# Mutating a nanobody against an eL8/eL30/eS12/Gadd45 family protein

The surface covered by the binder consisted mainly of part of a helix and the loop that follows it, presenting a mixture of hydrophobic side chains, charged groups and exposed backbone. It belonged to a ribosomal protein eL8/eL30/eS12/Gadd45 domain-containing protein from Selenomonadaceae, and the binder was a 119-residue nanobody.

Target sequence: MSLEKLRSARRIAGVRQVQKAVMNGSAEMVFIASDADERVTHTLLAACAEKDVAVDRTATKDELGQRARLEVGAAAVAVLR

Starting nanobody: QVQLVESGGGLVQAGGSLRLSCGASGTNLIIELAGWYRQASGKQRELVASISLGLTTKYADSVKGRFTISRDNAKNTVYLQMNSLKPEDTAVYYCKAMILYRGILGPYWGQGTQVTVSS

Computed backbone of the complex, before any changes:
Amino acid sequence: MSLEKLRSARRIAGVRQVQKAVMNGSAEMVFIASDADERVTHTLLAACAEKDVAVDRTATKDELGQRARLEVGAAAVAVLR
Amino acid sequence: QVQLVESGGGLVQAGGSLRLSCGASGTNLIIELAGWYRQASGKQRELVASISLGLTTKYADSVKGRFTISRDNAKNTVYLQMNSLKPEDTAVYYCKAMILYRGILGPYWGQGTQVTVSS
Repeated sequence: MSLEKLRSARRIAGVRQVQKAVMNGSAEMVFIASDADERVTHTLLAACAEKDVAVDRTATKDELGQRARLEVGAAAVAVLR
Repeated sequence: QVQLVESGGGLVQAGGSLRLSCGASGTNLIIELAGWYRQASGKQRELVASISLGLTTKYADSVKGRFTISRDNAKNTVYLQMNSLKPEDTAVYYCKAMILYRGILGPYWGQGTQVTVSS
């Protein structure tokens, strides 16, 4: 996945919001922070499995927040179609 | 490249048992979520069973009490023990896994294995 797409693409942040986008088919790319708590992200991972959506696990919460231009870290971010 | 390879399908009489296996080829990979799906002729594909890295399992209502999913992390292998088989269990069974490899957690599908249950 291209890190460049997080800077310029339509995107959403937050585990619940990303999960909704995955389930309704609007998520093009999904990022889940490598240091996110598994309890927080487990249902999102299951949704990605159900919808055949690959997940980038290379970035930390701080890196995802920075690249998505957020004030704080993010456990999950999606790029929308 | 990571591949999933299924085995253990075949023809069995009603009431019999089969054990399906799904092995992930490759090194330095982690199966974070794995499951079995089935598709009968003319039907939509359905989830049969899933198992997480933390050993949380889920089953379709139609197989509860008859099927058991398990995993062997040392072999990167997931199993489906199918007991008390019924003709309605006849389908192609697909292994599916979310596998972490080189920082990407991606979906992988096996090729499918036929299970046929005769009356």

All structures and effects on binding described here came from computational prediction, and none was measured in a laboratory. Residues are numbered sequentially along each chain, not by an antibody scheme. Each candidate was made by mutating the current lead, initially the starting nanobody, and was compared with that lead.

## 1. Leu55Gly

Binder Leu55, in CDR2, had no stable contact with the target. The prediction for Leu55Gly was no change in binding, and the mutation was not kept. Gly55 also made no stable contact, although the backbone of neighboring Gly54 gained a hydrogen bond to target Glu38. The leucine side chain probably contributed little.

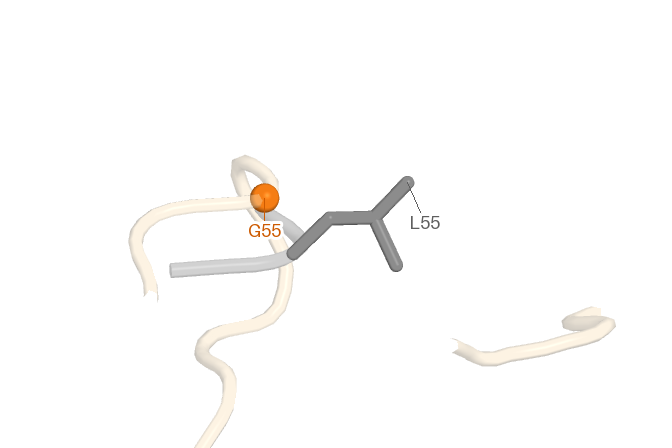
Leu55Gly, with no target residue near enough to draw; close-ups show old side chains in gray, new ones in orange and target residues in blue. In every panel, a dashed line is a polar contact in that particular model; the text goes by what most predictions agree on, which may be fewer bonds.

## 2. Lys96Asn

Lys96, in CDR3, formed a salt bridge with target Asp52, rested against Ala49 and hydrogen-bonded to its backbone. With Lys96Asn, the modelled hold was neither tighter nor looser, so lysine stayed. Asparagine kept both Ala49 contacts but lost the salt bridge. The binder shifted, gaining contacts with target His42 and Glu50 while losing CDR3 contacts with Asp56 and Arg57, and these changes may have balanced out.

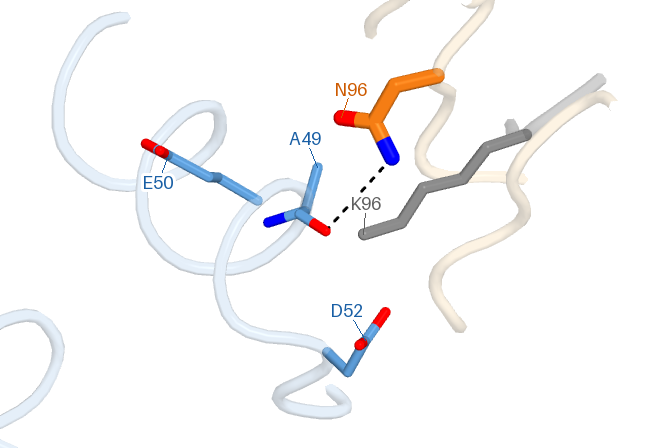
Lys96Asn with target Ala49, Glu50 and Asp52.

## 3. Gly106Arg/Pro107Tyr

In CDR3, Gly106 grazed target Ala54, and Pro107 lay against Asp52 and Ala54. The pair of mutations was predicted to reduce affinity and was discarded. No reliable binding arrangement emerged. Two large side chains may have crowded the target loop, but their effects could not be separated.

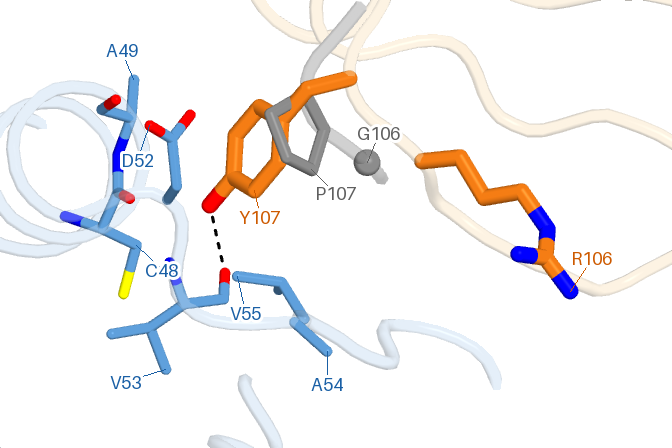
Gly106Arg/Pro107Tyr with target residues Cys48, Ala49 and Asp52 through Val55.

## 4. Ser52Arg/Pro107Gly

Binder Ser52, in CDR2, brushed target His42, while Pro107 met Asp52 and Ala54. The computed result was a loss in binding, and the lead stood. The binder could not be placed with confidence, so contacts offered no explanation. Added bulk in CDR2 or added flexibility in CDR3 might have been responsible.

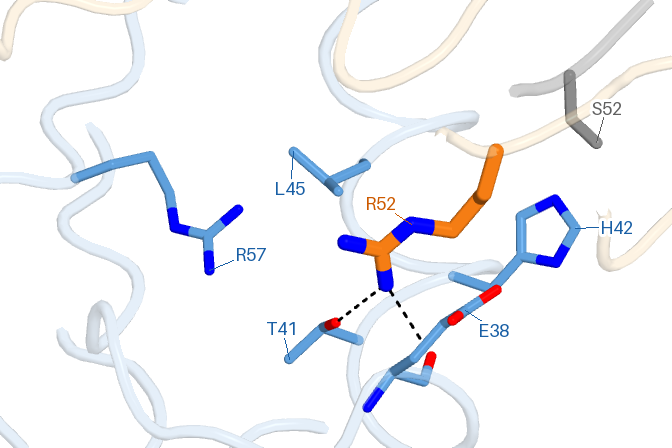
Ser52Arg with target Glu38, Thr41, His42, Leu45 and Arg57.

## 5. Gly103Ser/Gly106Ser

Gly103, in CDR3, made a backbone-to-backbone hydrogen bond with target Arg57, and Gly106 lay just within reach of Ala54. With both changed to serine, the predicted hold was much tighter, and this candidate became the current lead. Ser103 preserved the hydrogen bond and added packing against target Thr58, while Ser106 still only grazed Ala54. One added contact hardly explained so large a gain. Replacing glycines may have steadied the loop, though neither mutation could be credited alone.

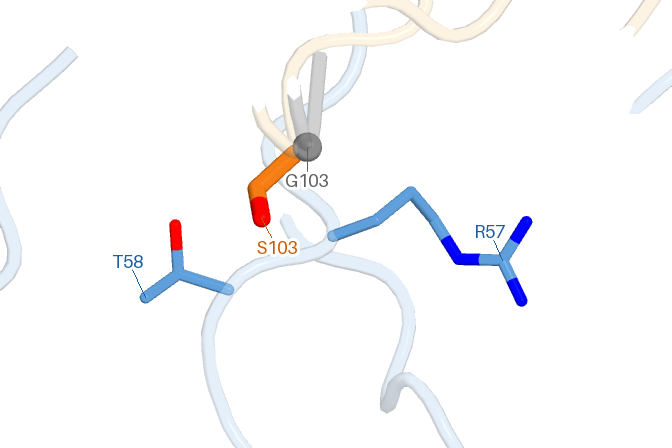
Gly103Ser with target Arg57 and Thr58.

## 6. Glu32Gln/Ser103Ala

Glu32, in CDR1, formed a salt bridge with target Arg57, and Ser103 contacted the Arg57 backbone and Thr58. The candidate was expected to preserve affinity and was not adopted. Gln32 hydrogen-bonded to Arg57, and Ala103 retained both of the serine's contacts. Neither the negative charge nor the hydroxyl seemed essential.

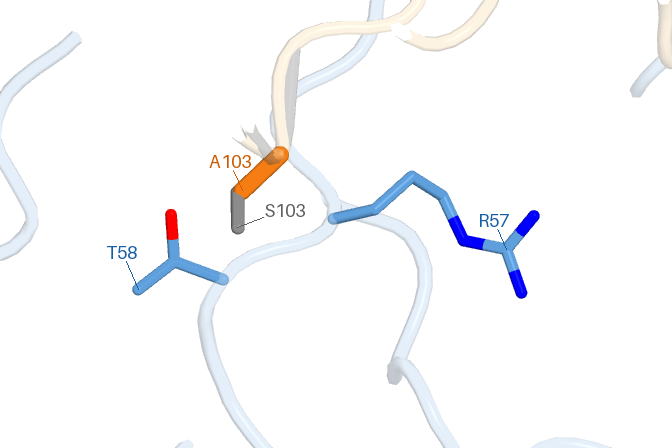
Ser103Ala with target Arg57 and Thr58.

## 7. Pro107His

Pro107 still rested on target Asp52 and Ala54. The prediction for Pro107His was a large loss in binding, and proline stayed. No dependable pose was found. As with tyrosine earlier, a bulky ring may have fitted poorly against the target loop, which did not mean that proline itself was required.

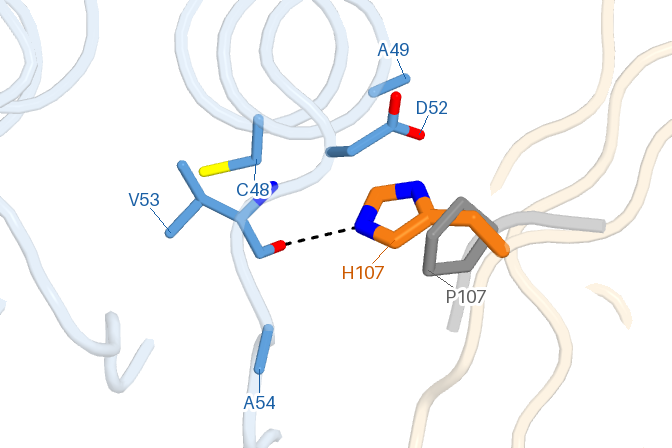
Pro107His with target Cys48, Ala49, Asp52, Val53 and Ala54.

## 8. Gly54Ala/Ser103Gly

Binder Gly54, in CDR2, lightly touched target Glu38, and Ser103 met Arg57 and Thr58. The modelled hold was about as tight after these mutations, and neither was kept. Ala54 remained marginal, while Gly103 kept the backbone hydrogen bond but lost the Thr58 packing. This hinted that Ser106 had mattered in candidate 5, although Ala54 could have masked a cost.

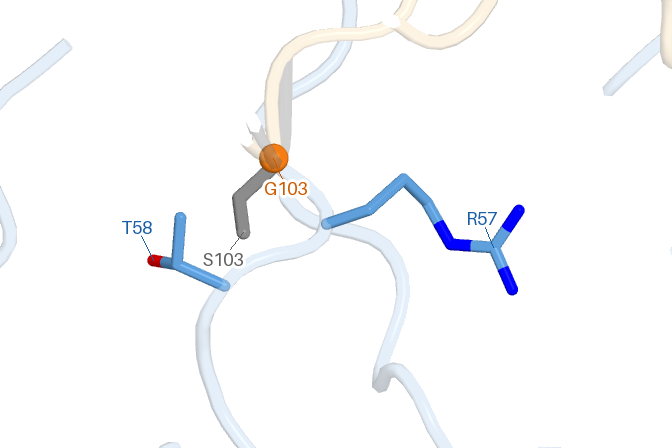
Ser103Gly with target Arg57 and Thr58.

## 9. Glu32Leu

Glu32 was paired with target Arg57 through its salt bridge. Glu32Leu was predicted to enhance affinity, and the candidate became the current lead. The binder moved, bringing Leu32 against Leu45 and Ala49 on the target helix. Binder Leu33 gained packing on Ala49 and Glu50, and Lys58 formed a salt bridge with Glu50. In exchange, Lys96 lost its hydrogen bond to Ala49, Met98 left Cys48, and Leu100 left Arg57. The benefit probably arose from this overall reseating more than from the leucine's own contacts.

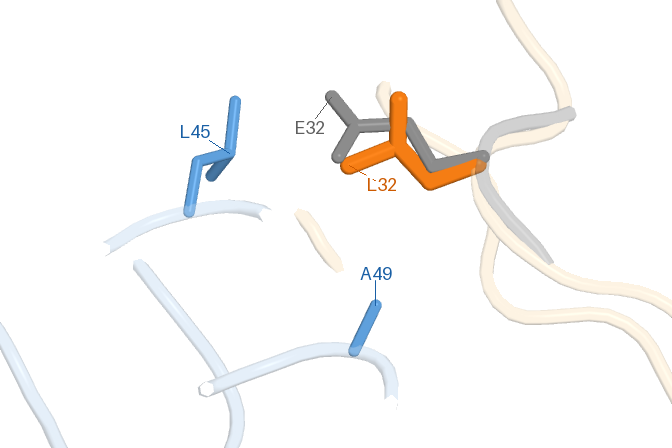
Glu32Leu with target Leu45 and Ala49, the earlier binder superimposed on the new pose.

## 10. Leu32Val/Lys96Glu

Leu32 covered target Leu45 and Ala49, and Lys96 paired with Asp52. The computed result was a large loss in binding, so the candidate was rejected. The model gave no trustworthy arrangement. Glu96 may have repelled Asp52, and the shorter valine may have reached the helix poorly, but neither effect was isolated.

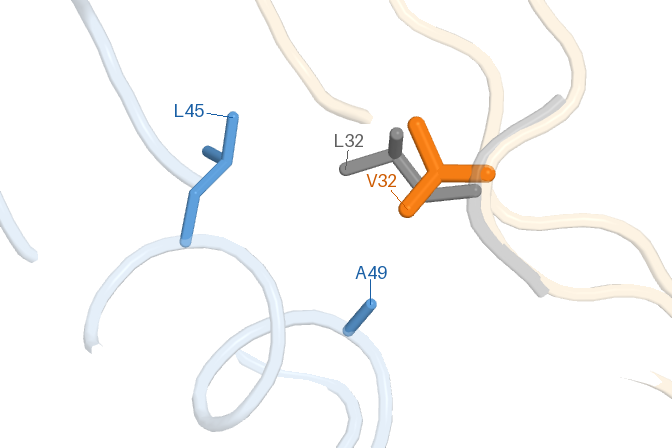
Leu32Val with target Leu45 and Ala49, the variant superimposed on the earlier design's pose.

## 11. Lys96Arg/Ser103Gly

Lys96 bridged to target Asp52, while Ser103 bonded to the Arg57 backbone and packed against Arg57 and Thr58. With both mutations, the predicted hold was looser, and the lead was retained. Arg96 kept the salt bridge. Gly103 kept the hydrogen bond but lost the packing, although Leu100 regained contact with Arg57. The lost packing or arginine's larger head group could have been the cause, but a similar glycine change had been tolerated in the earlier pose.

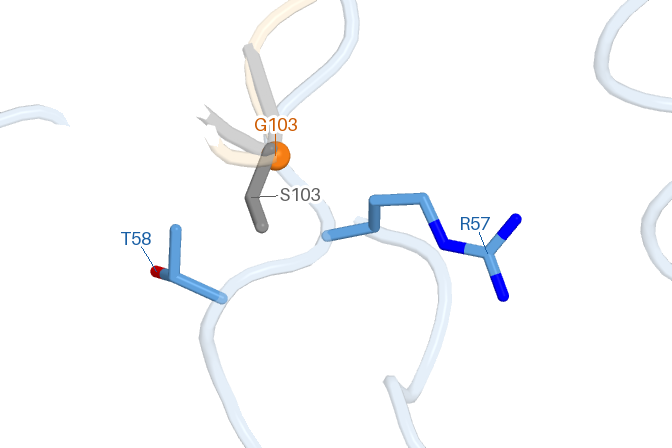
Ser103Gly with target Arg57 and Thr58.

## 12. Leu33Lys/Pro107Ala

Leu33, in CDR1, lay against target Ala49 and Glu50, whereas Pro107 now only skimmed Asp52. The pair was expected to enhance affinity and became the current lead. Lys33 kept the packing and added a hydrogen bond to the Glu50 backbone and a salt bridge with Asp52. Ala107 made no stable contact. Lysine's hydrocarbon stem and charged tip appeared to suit this acidic end of the helix, though the alanine may also have contributed.

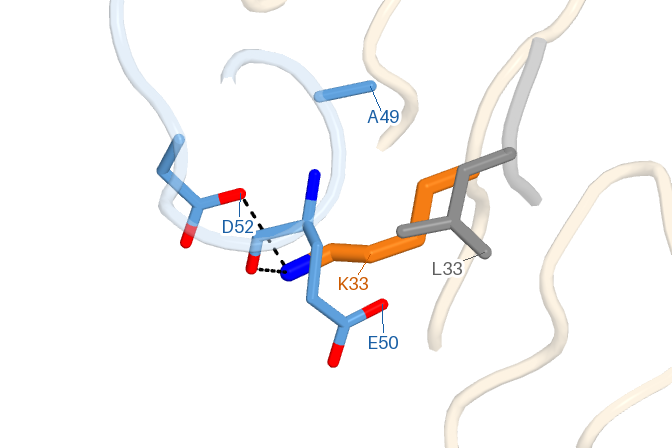
Leu33Lys with target Ala49, Glu50 and Asp52.

## 13. Leu32Glu

Leu32 sat on target Leu45 and Ala49. The prediction for restoring glutamate was no change in binding, and leucine stayed. Glu32 packed against the same two residues without recovering its Arg57 salt bridge. In this lead, the position apparently needed no strongly hydrophobic side chain, perhaps because glutamate's methylene groups supplied enough packing.

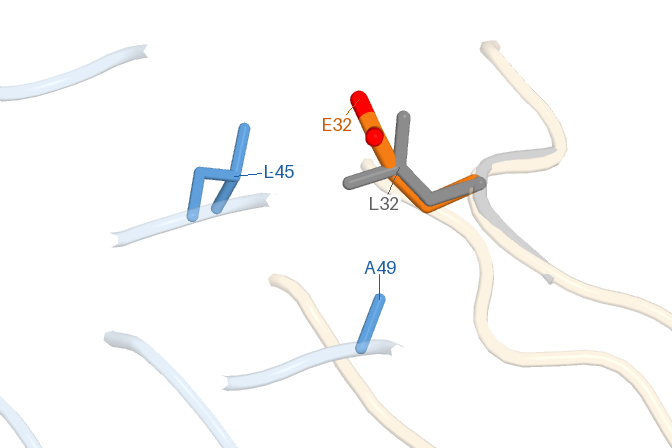
Leu32Glu with target Leu45 and Ala49.

## 14. Lys58Tyr/Ser103Tyr

Binder Lys58, in CDR2, formed a salt bridge with target Glu50, and Ser103 both packed against Arg57 and bonded to its backbone. With two tyrosines, the modelled hold was looser, and the candidate was dropped. Tyr103 retained both contacts, but Tyr58 made no stable one. The missing salt bridge was the likelier cause, although it was not tested alone.

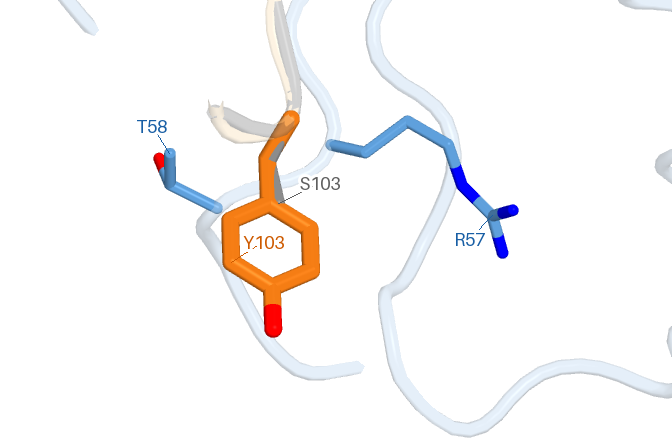
Ser103Tyr with target Arg57 and Thr58.

## 15. Ser103Met

Ser103 again began with its packing and backbone hydrogen bond to target Arg57. Ser103Met was predicted to preserve affinity and was not carried forward. Methionine made the same contacts. Because the hydrogen bond used main-chain atoms, it probably depended little on the side chain.

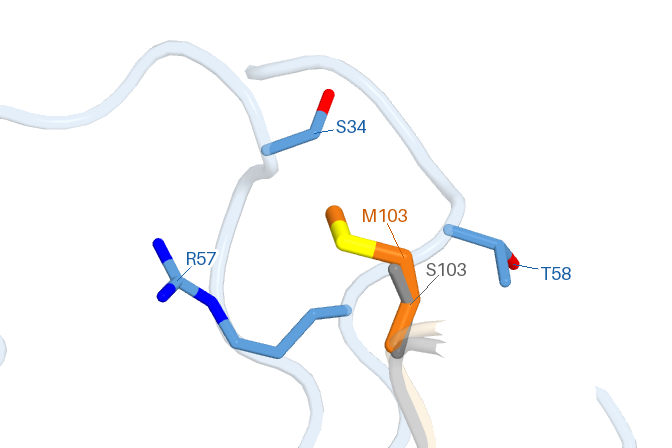
Ser103Met with target Ser34, Arg57 and Thr58.

## 16. Met98Phe

Met98, in CDR3, nestled against target Ala49 and Asp52. The computed result for Met98Phe was a large loss in binding, so methionine stayed. Phe98 touched Asp52 but not Ala49, and binder Leu105 lost its contact with Cys48. The rigid ring probably could not fit where flexible methionine had, and so disturbed the neighboring packing.

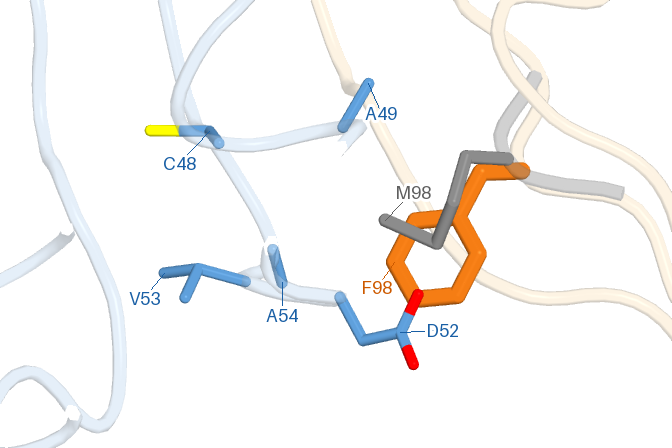
Met98Phe with target Cys48, Ala49, Asp52, Val53 and Ala54.

## 17. Leu105Val

Leu105, in CDR3, packed against target Leu45, Cys48, Ala49 and Val55, and made a backbone-to-backbone hydrogen bond with Val55. With valine, the predicted hold was much looser, and the mutation was rejected. Val105 kept both interactions with Val55 but lost the helix contacts. Being one carbon shorter, it apparently could not span the hydrophobic patch between loop and helix.

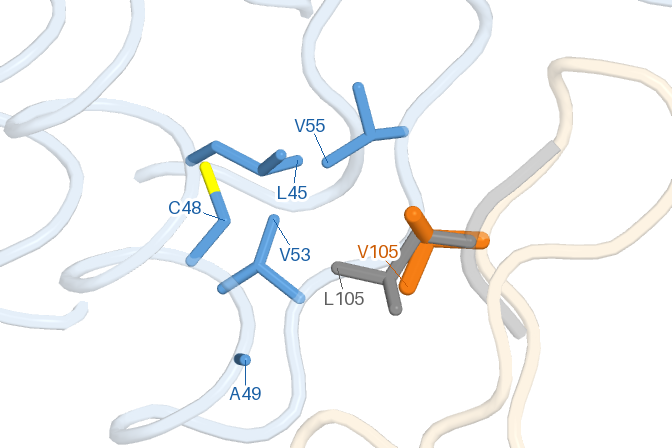
Leu105Val with target Leu45, Cys48, Ala49, Val53 and Val55.

## 18. Lys96Pro/Leu100Ala

Lys96 held its salt bridge with target Asp52, while Leu100, in CDR3, only brushed Leu45. The pair was expected to reduce affinity greatly and was discarded. No reliable pose was obtained. Since asparagine at 96 had earlier been tolerated without the salt bridge, backbone distortion by proline was a plausible cause, though Leu100Ala could not be excluded.

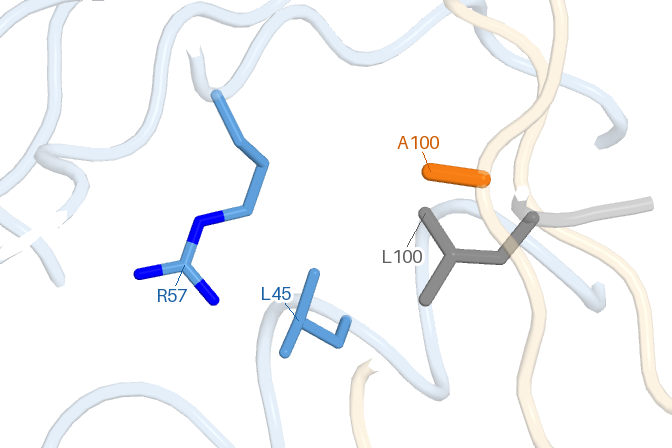
Leu100Ala with target Leu45 and Arg57.

## What the target wanted from a binder

The best design was candidate 12, which carried Glu32Leu/Leu33Lys/Gly103Ser/Gly106Ser/Pro107Ala. It was predicted to bind far better than the starting nanobody, and its interface was modelled with confidence.

Final nanobody: QVQLVESGGGLVQAGGSLRLSCGASGTNLIILKAGWYRQASGKQRELVASISLGLTTKYADSVKGRFTISRDNAKNTVYLQMNSLKPEDTAVYYCKAMILYRSILSAYWGQGTQVTVSS

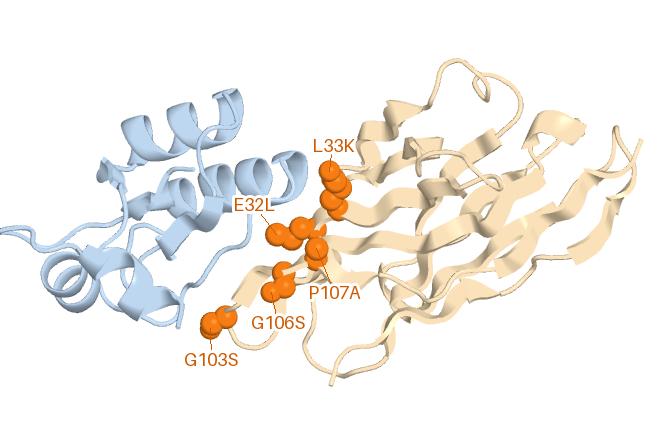
The final complex, with the target in pale blue, the binder in pale orange and side chains that differ from the start as orange spheres.

The predictions favored a closely fitted hydrophobic center. Binder position 105 needed leucine's reach to cover target Leu45, Cys48, Ala49 and Val55, and flexible methionine suited position 98. Position 32 packed on the helix about equally well as leucine or glutamate.

Beside this center, they favored lysines at binder positions 33, 58 and 96, facing target Glu50 and Asp52, although the charge at 96 had been dispensable in the starting pose. Along the target loop, the backbones of binder residues 103 and 105 bonded to Arg57 and Val55, with Ile104 resting on Asp56. Position 103 accepted varied side chains, and the best design had small ones at 106 and 107.

The clearest things to avoid, according to the predictions, were shortening Leu105, placing an aromatic ring at 98, and introducing a bulky ring at 107. Replacing Lys96 with glutamate, proline or arginine, or Lys58 with tyrosine, also appeared unfavorable, although each was tested only alongside another mutation.